Designing an antibody Fv against Plasmodium falciparum P12

The target is the 6-Cys domain of merozoite surface protein P12: KVKGCDFTTSESTIFSKGYSINEISNKSSNNQQDIVCTVKAHANDLIGFKCPSNYSVEPHDCFVSAFNLSGKNENLENKLKLTNIIMDHYNNTFYSRLPSLISDNWKFFCVCSKDNEKKLVFTVEASISSS

The starting Fv, with VH and VL each numbered sequentially: VH: QVQLVQSGAEVKKPGASVKVSCKASGYTFEDYNINWMRQAPGQGLEWMGWILAKVELTTYADKFQGRVTFTLDTSISTAYMELSRLRSDDTAVYYCARQHAYTDEKVDMDIWGQGTLVTVSS VL: DVVMTQSPLSLPVTLGQPASISCRSSQSLLDSGDDDDLHWYLQKPGQSPQLLIYEVSNRYSGVPDRFSGSGSGTDFTLKISRVEAEDVGVYYCMQDLYLPFTFGQGTKLEIK

All structures and binding effects here come from computation rather than measurement.

1. Problem: VH Y102 in CDR-H3 rests on target N73, while VH T58 in CDR-H2 has no stable contact. What follows from Y to N at position 102 and T to S at position 58? Solution: The pair scores slightly above the start and becomes the current lead. VH N102 only grazes target K72 and N73, and VH S58 stays unengaged. The benefit may be indirect, as VH W50 gains hydrogen bonds to the target backbone at L69 and S70.

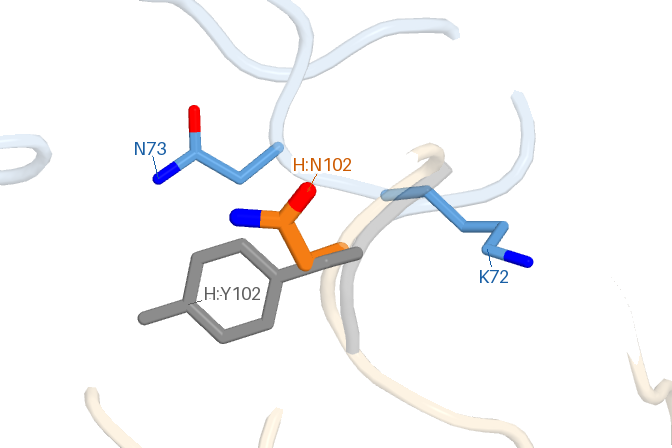
VH Y to N at position 102 near target K72 and N73, with the old side chain gray, the new orange and the target blue. Here and below, any dashes link polar atoms that lie close in one sampled model; a bond that most other predictions lack is treated as absent in the text.

2. Problem: VH V55 in CDR-H2 lies against target V111 and K119, and VH Q99 in CDR-H3 hydrogen-bonds to target S70's backbone. How do V to S at position 55 and Q to L at position 99 fare? Solution: They score far below the current lead. VH S55 makes backbone hydrogen bonds to target E58 and K119, but leucine cannot keep glutamine's bond, and VH D108 loses its salt bridge to target K72. These losses probably contribute, though neither swap is isolated.

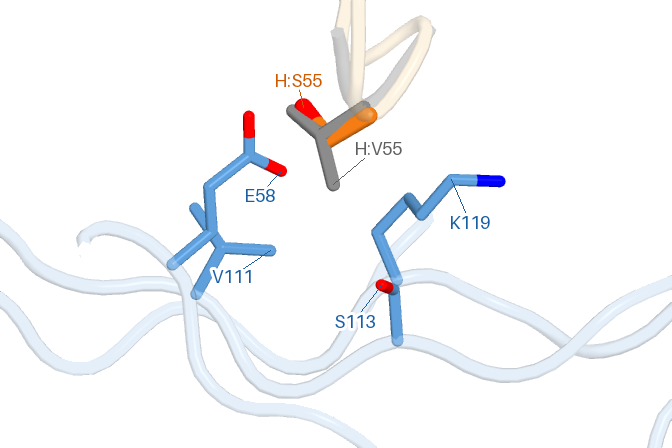
VH V to S at position 55, with target E58, V111 and K119.

3. Problem: VH Q99 also touches target K72, and VL L99 in CDR-L3 touches target L69. What about VH Q to R at position 99 with VL L to V at position 99? Solution: The predicted effect is slightly negative. Arginine still bonds to target S70 but puts positive charge beside K72. The shorter valine scarcely reaches target L69, a possible cost.

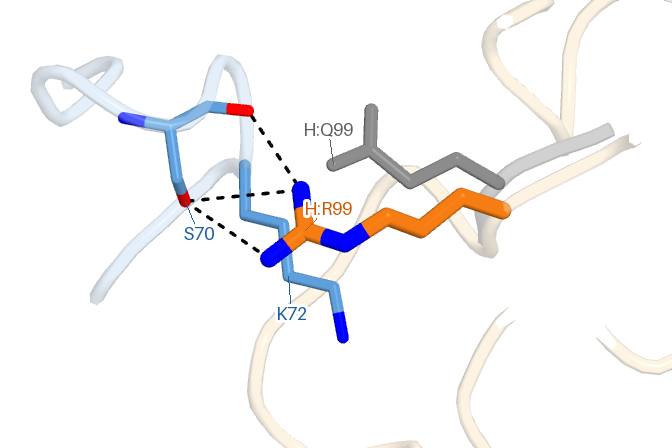
VH Q to R at position 99, with target S70 and K72.

4. Problem: VH T103 in CDR-H3 pairs backbones with target N73 and touches K72 and E74; VL S32 in CDR-L1 brushes target K79. What do T to A at position 103 and S to T at position 32 do? Solution: They are predicted to be beneficial and join the current lead. Alanine keeps the backbone pairing, and VL T32 hydrogen-bonds to target D104, which may explain the pair's gain.

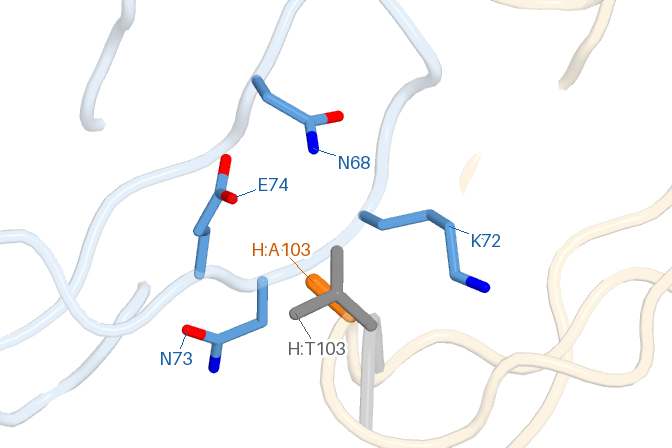
VH T to A at position 103, with target K72, N73 and E74.

5. Problem: VH D31 in CDR-H1 has no lasting contact, while VH Q99 meets target S70 and K72. What if D to E at position 31 accompanies Q to R at position 99? Solution: The trial is predicted to be neutral, and the current lead stays. VH E31 remains free and arginine keeps the bond to target S70, perhaps making its charge tolerable.

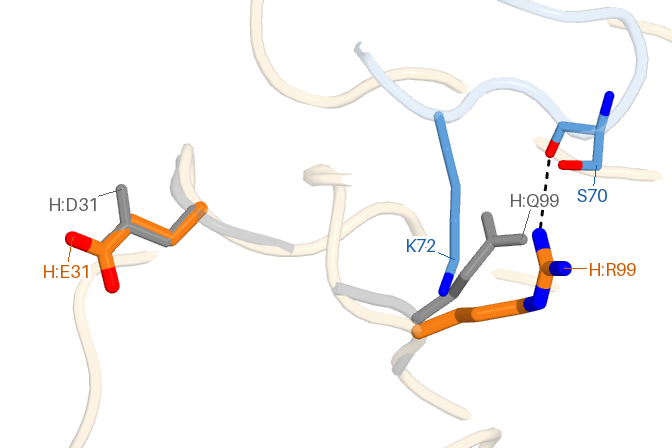
VH Q to R at position 99 and D to E at position 31, with target S70 and K72.

6. Problem: VH E105 in CDR-H3 bonds through its backbone to target K72, and VL D36 in CDR-L1 has no steady partner. What comes of E to R at position 105 and D to N at position 36? Solution: They score about level, and neither is kept. The bond survives charge reversal, presumably because it needs no particular side chain.

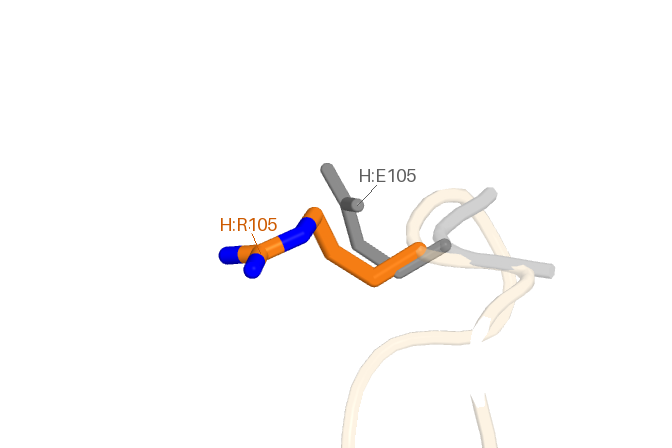
VH E to R at position 105, with no target residue close enough to draw.

7. Problem: VH N102 grazes target K72 and N73, and VL T32 bonds to target D104. How do N to W at position 102 and T to Y at position 32 compare? Solution: They score below the current lead. Tryptophan meets target S65 and N73, and tyrosine meets target K79 and W106. Hydrogen bonds to target D104, S70 and K72 disappear, suggesting that the added packing does not repay them.

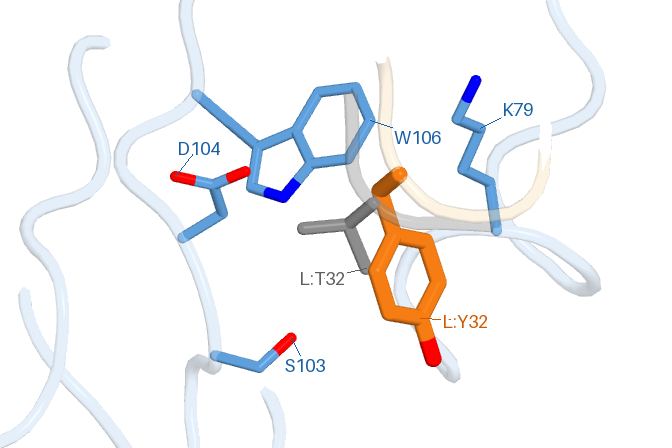
VL T to Y at position 32, with target K79, D104 and W106.

8. Problem: VH E56 in CDR-H2 just reaches target K119. Does E to D at position 56 matter? Solution: The swap is predicted to be neutral and is dropped. Aspartate keeps the charge and the faint contact, so length seems unimportant here.

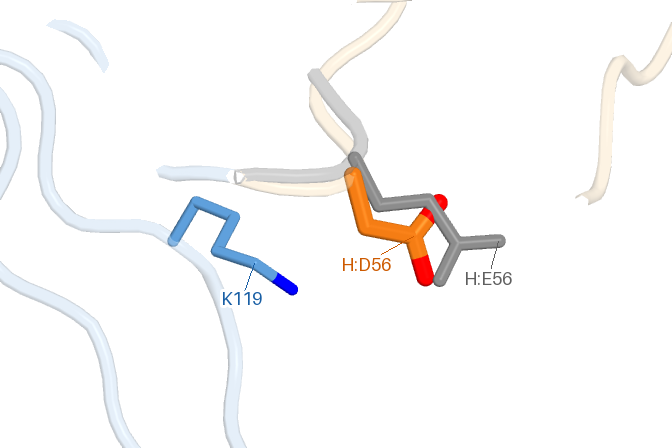
VH E to D at position 56, with target K119.

9. Problem: VL D31 in CDR-L1 forms a salt bridge with target K79. What does D to Y at position 31 do? Solution: The predicted effect is positive, and the swap enters the current lead. Tyrosine lies against target L69, D104 and W106, while VL T32 gains hydrogen bonds to target S103, D104 and W106. An uncharged side chain probably suits this partly hydrophobic, partly acidic patch better than aspartate.

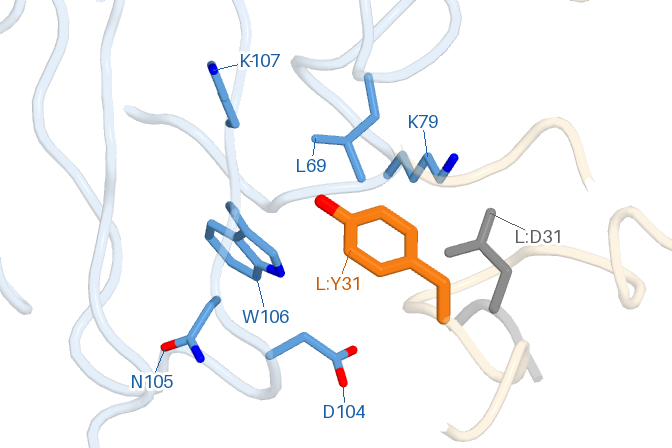
VL D to Y at position 31, with target L69, K79, D104 and W106.

10. Problem: In CDR-H3, VH H100 brushes target K72, and VH N102 brushes target K72 and N73. What about H to E at position 100 with N to W at position 102? Solution: They are predicted to be strongly deleterious. Glutamate forms no salt bridge, and tryptophan reaches target P59, F67 and N73 while VH L52 and L57 lose packing. Its bulk may shift the interface, but the new charge could also be responsible.

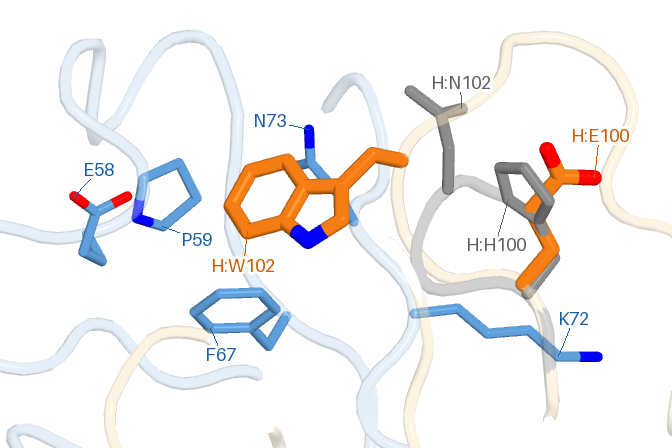
VH H to E at position 100 and N to W at position 102, with target P59, F67, K72 and N73.

11. Problem: In CDR-H2, VH K54 leans on target E58 and VH E56 skims target K119. What follows from K to R at position 54 and E to Q at position 56? Solution: The predicted effect is neutral, so the current lead stands. Arginine loses the contact and glutamine stays marginal, suggesting that both positions contribute little.

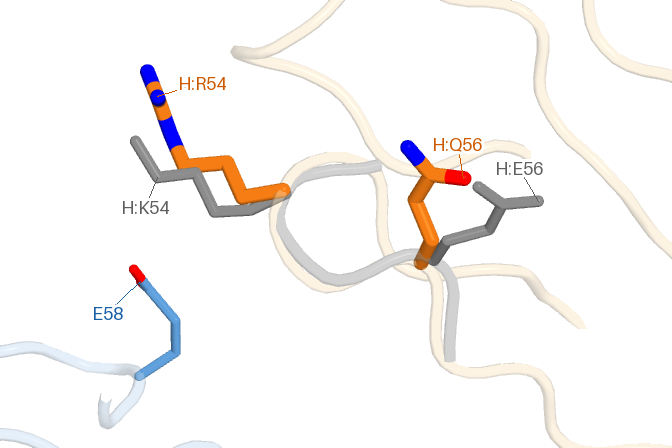
VH K to R at position 54 and E to Q at position 56, with target E58.

12. Problem: VL D34 in CDR-L1 forms a salt bridge with target K79 but sits near the like-charged target E74. How does D to G at position 34 fare? Solution: It scores below the current lead. Glycine makes no stable contact, and VL Y31 and Y98 lose their packing against target L69. The bridge probably outweighs the repulsion, and glycine may also loosen the loop.

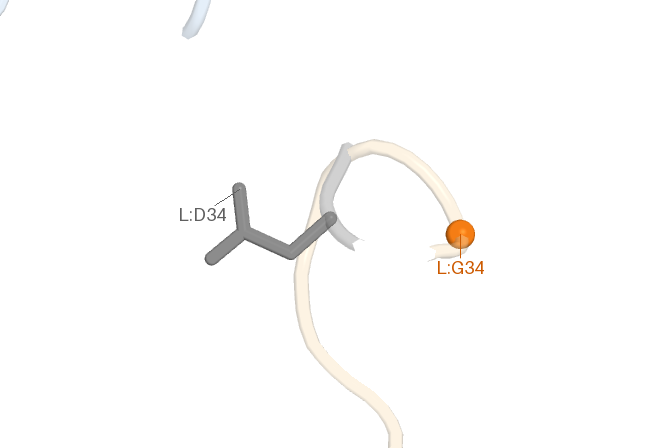
VL D to G at position 34, with the old binder laid onto the new pose and no target residue close enough to draw.

13. Problem: VH N102 lightly touches target K72 and N73. What happens with N to Y at position 102, restoring the starting residue? Solution: The swap is predicted to be neutral, and asparagine stays. Tyrosine again rests on target N73, a contact that apparently adds little.

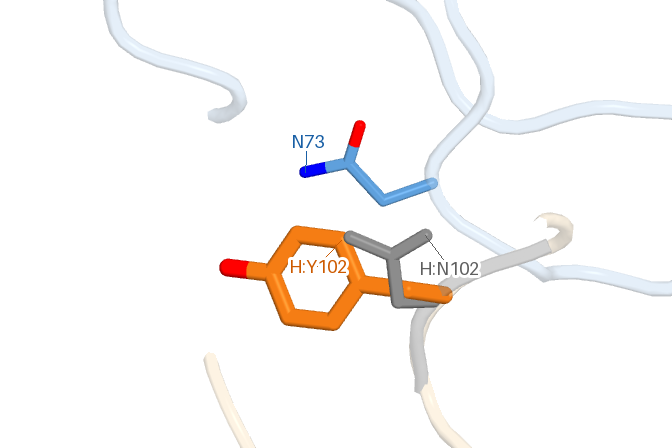
VH N to Y at position 102, with target N73.

14. Problem: VL Y31 covers target L69, D104 and W106, while VH N102 skims target K72 and N73. What do Y to M at position 31 and N to D at position 102 do? Solution: They score about level and are not adopted. Methionine packs against target D104 alone, and aspartate stays peripheral. A large uncharged residue may thus suffice at VL 31, even without a ring.

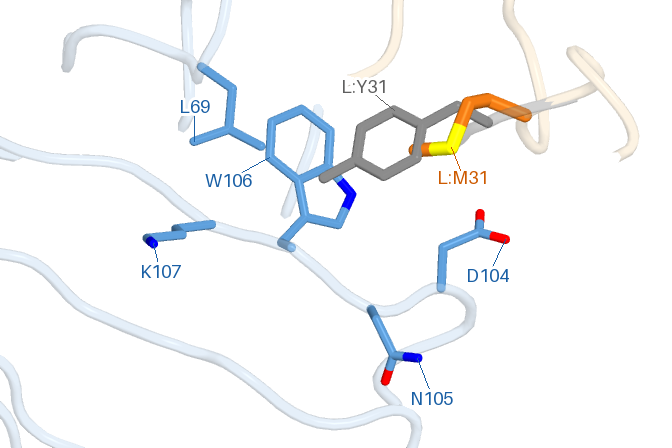
VL Y to M at position 31, with target L69, D104 and W106.

15. Problem: VH A103 pairs backbones with target N73 and touches E74. What does A to N at position 103 bring? Solution: The predicted effect is neutral, and alanine remains. Asparagine keeps the pairing and adds hydrogen bonds to target N68 and E74, which may merely replace bonds to water.

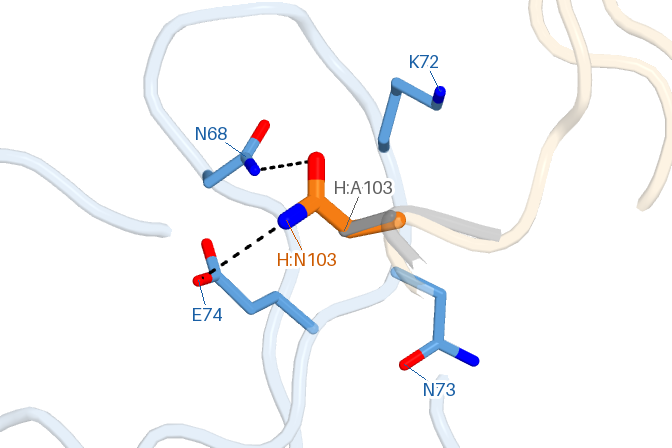
VH A to N at position 103, with target N68, N73 and E74.

16. Problem: VH A103 meets target N73 and E74, and VL D34 bridges to target K79. What about A to S at position 103 with D to G at position 34? Solution: The pair is predicted to be deleterious. Serine preserves alanine's contacts, while glycine loses the bridge and is the likelier cause, given trial 12.

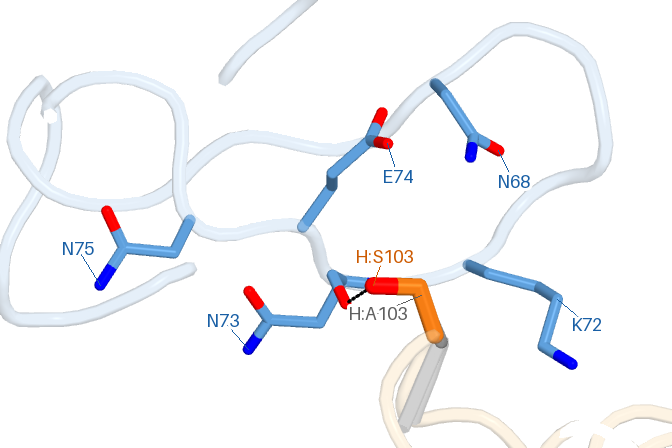
VH A to S at position 103, with target N73 and E74.

17. Problem: VL D37 in CDR-L1 has no stable target contact. What comes of D to Y at position 37? Solution: The predicted effect is negative. Tyrosine only grazes target E74, while VH Q99 and E105 lose their bonds to target S70 and K72, respectively. The swap may disturb CDR-H3 indirectly.

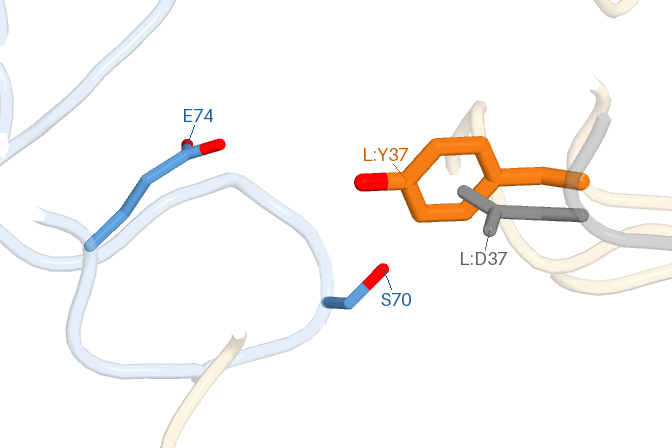
VL D to Y at position 37, with target S70 and E74.

18. Problem: VH A101 in CDR-H3 pairs backbones with target N73, and VL Y31 contacts target L69, D104 and W106. How do A to L at position 101 and Y to D at position 31 fare? Solution: They score below the current lead. Leucine keeps the pairing and reaches target F67. Aspartate regains target K79 but lies near E74, and VL T32 loses hydrogen bonds. Undoing trial 9 probably accounts for the decline.

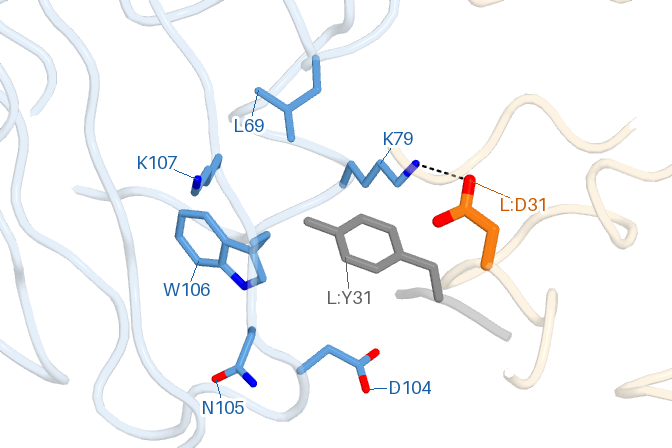
VL Y to D at position 31, with target L69, K79, D104 and W106.

19. Problem: VH L52 in CDR-H2 nestles against target F67, G71 and F109, and VH N102 brushes target K72 and N73. What follows from L to M at position 52 and N to S at position 102? Solution: The trial is predicted to be neutral, and neither swap is kept. Serine's backbone bonds to target K72, and methionine still touches both phenylalanines, probably filling leucine's hydrophobic role.

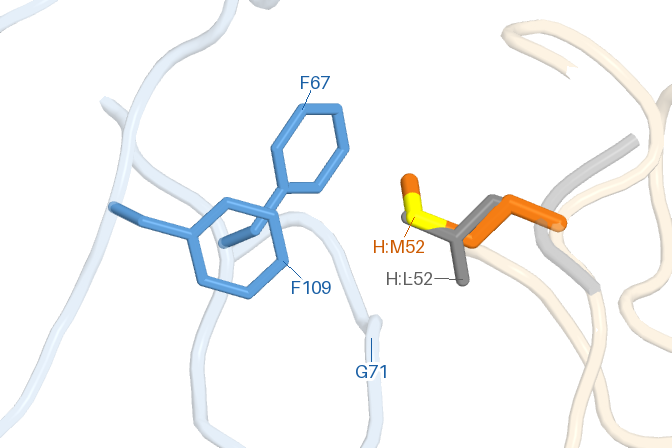
VH L to M at position 52, with target F67, G71 and F109.

The best design comes from trial 9 and scores far above the start. It carries VH S58, N102 and A103 with VL Y31 and T32: VH: QVQLVQSGAEVKKPGASVKVSCKASGYTFEDYNINWMRQAPGQGLEWMGWILAKVELSTYADKFQGRVTFTLDTSISTAYMELSRLRSDDTAVYYCARQHANADEKVDMDIWGQGTLVTVSS VL: DVVMTQSPLSLPVTLGQPASISCRSSQSLLYTGDDDDLHWYLQKPGQSPQLLIYEVSNRYSGVPDRFSGSGSGTDFTLKISRVEAEDVGVYYCMQDLYLPFTFGQGTKLEIK

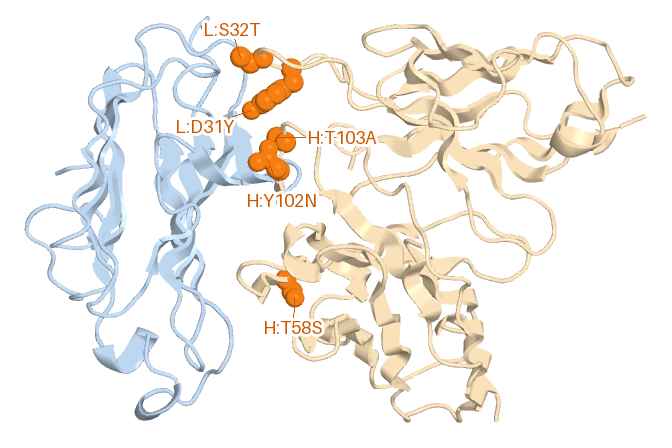
The final complex, with the target pale blue, the binder pale orange and side chains that differ from the start as orange spheres.

The predictions favor a binder that holds the target stretch from F67 to E74. VH A101 and A103 pair backbones with target N73, VH Q99 hydrogen-bonds to target S70, and acidic VH D108 meets target K72. Hydrophobic VH W50, L52 and L57 together cover target G71, F67, F109 and V121.

In VL, the predictions favor a large uncharged residue at 31 and aspartate at 34 facing target K79. Threonine at 32, bonding around target D104, also appears useful, though it is only tested in paired swaps.

The predictions disfavor aspartate at VL 31, glycine at VL 34 and tyrosine at VL 37. Paired swaps also caution against tryptophan at VH 102, and against combining serine at VH 55 with leucine at VH 99. VH 102 otherwise accepts varied side chains, and extra contacts there or at VH 103 bring no clear predicted gain.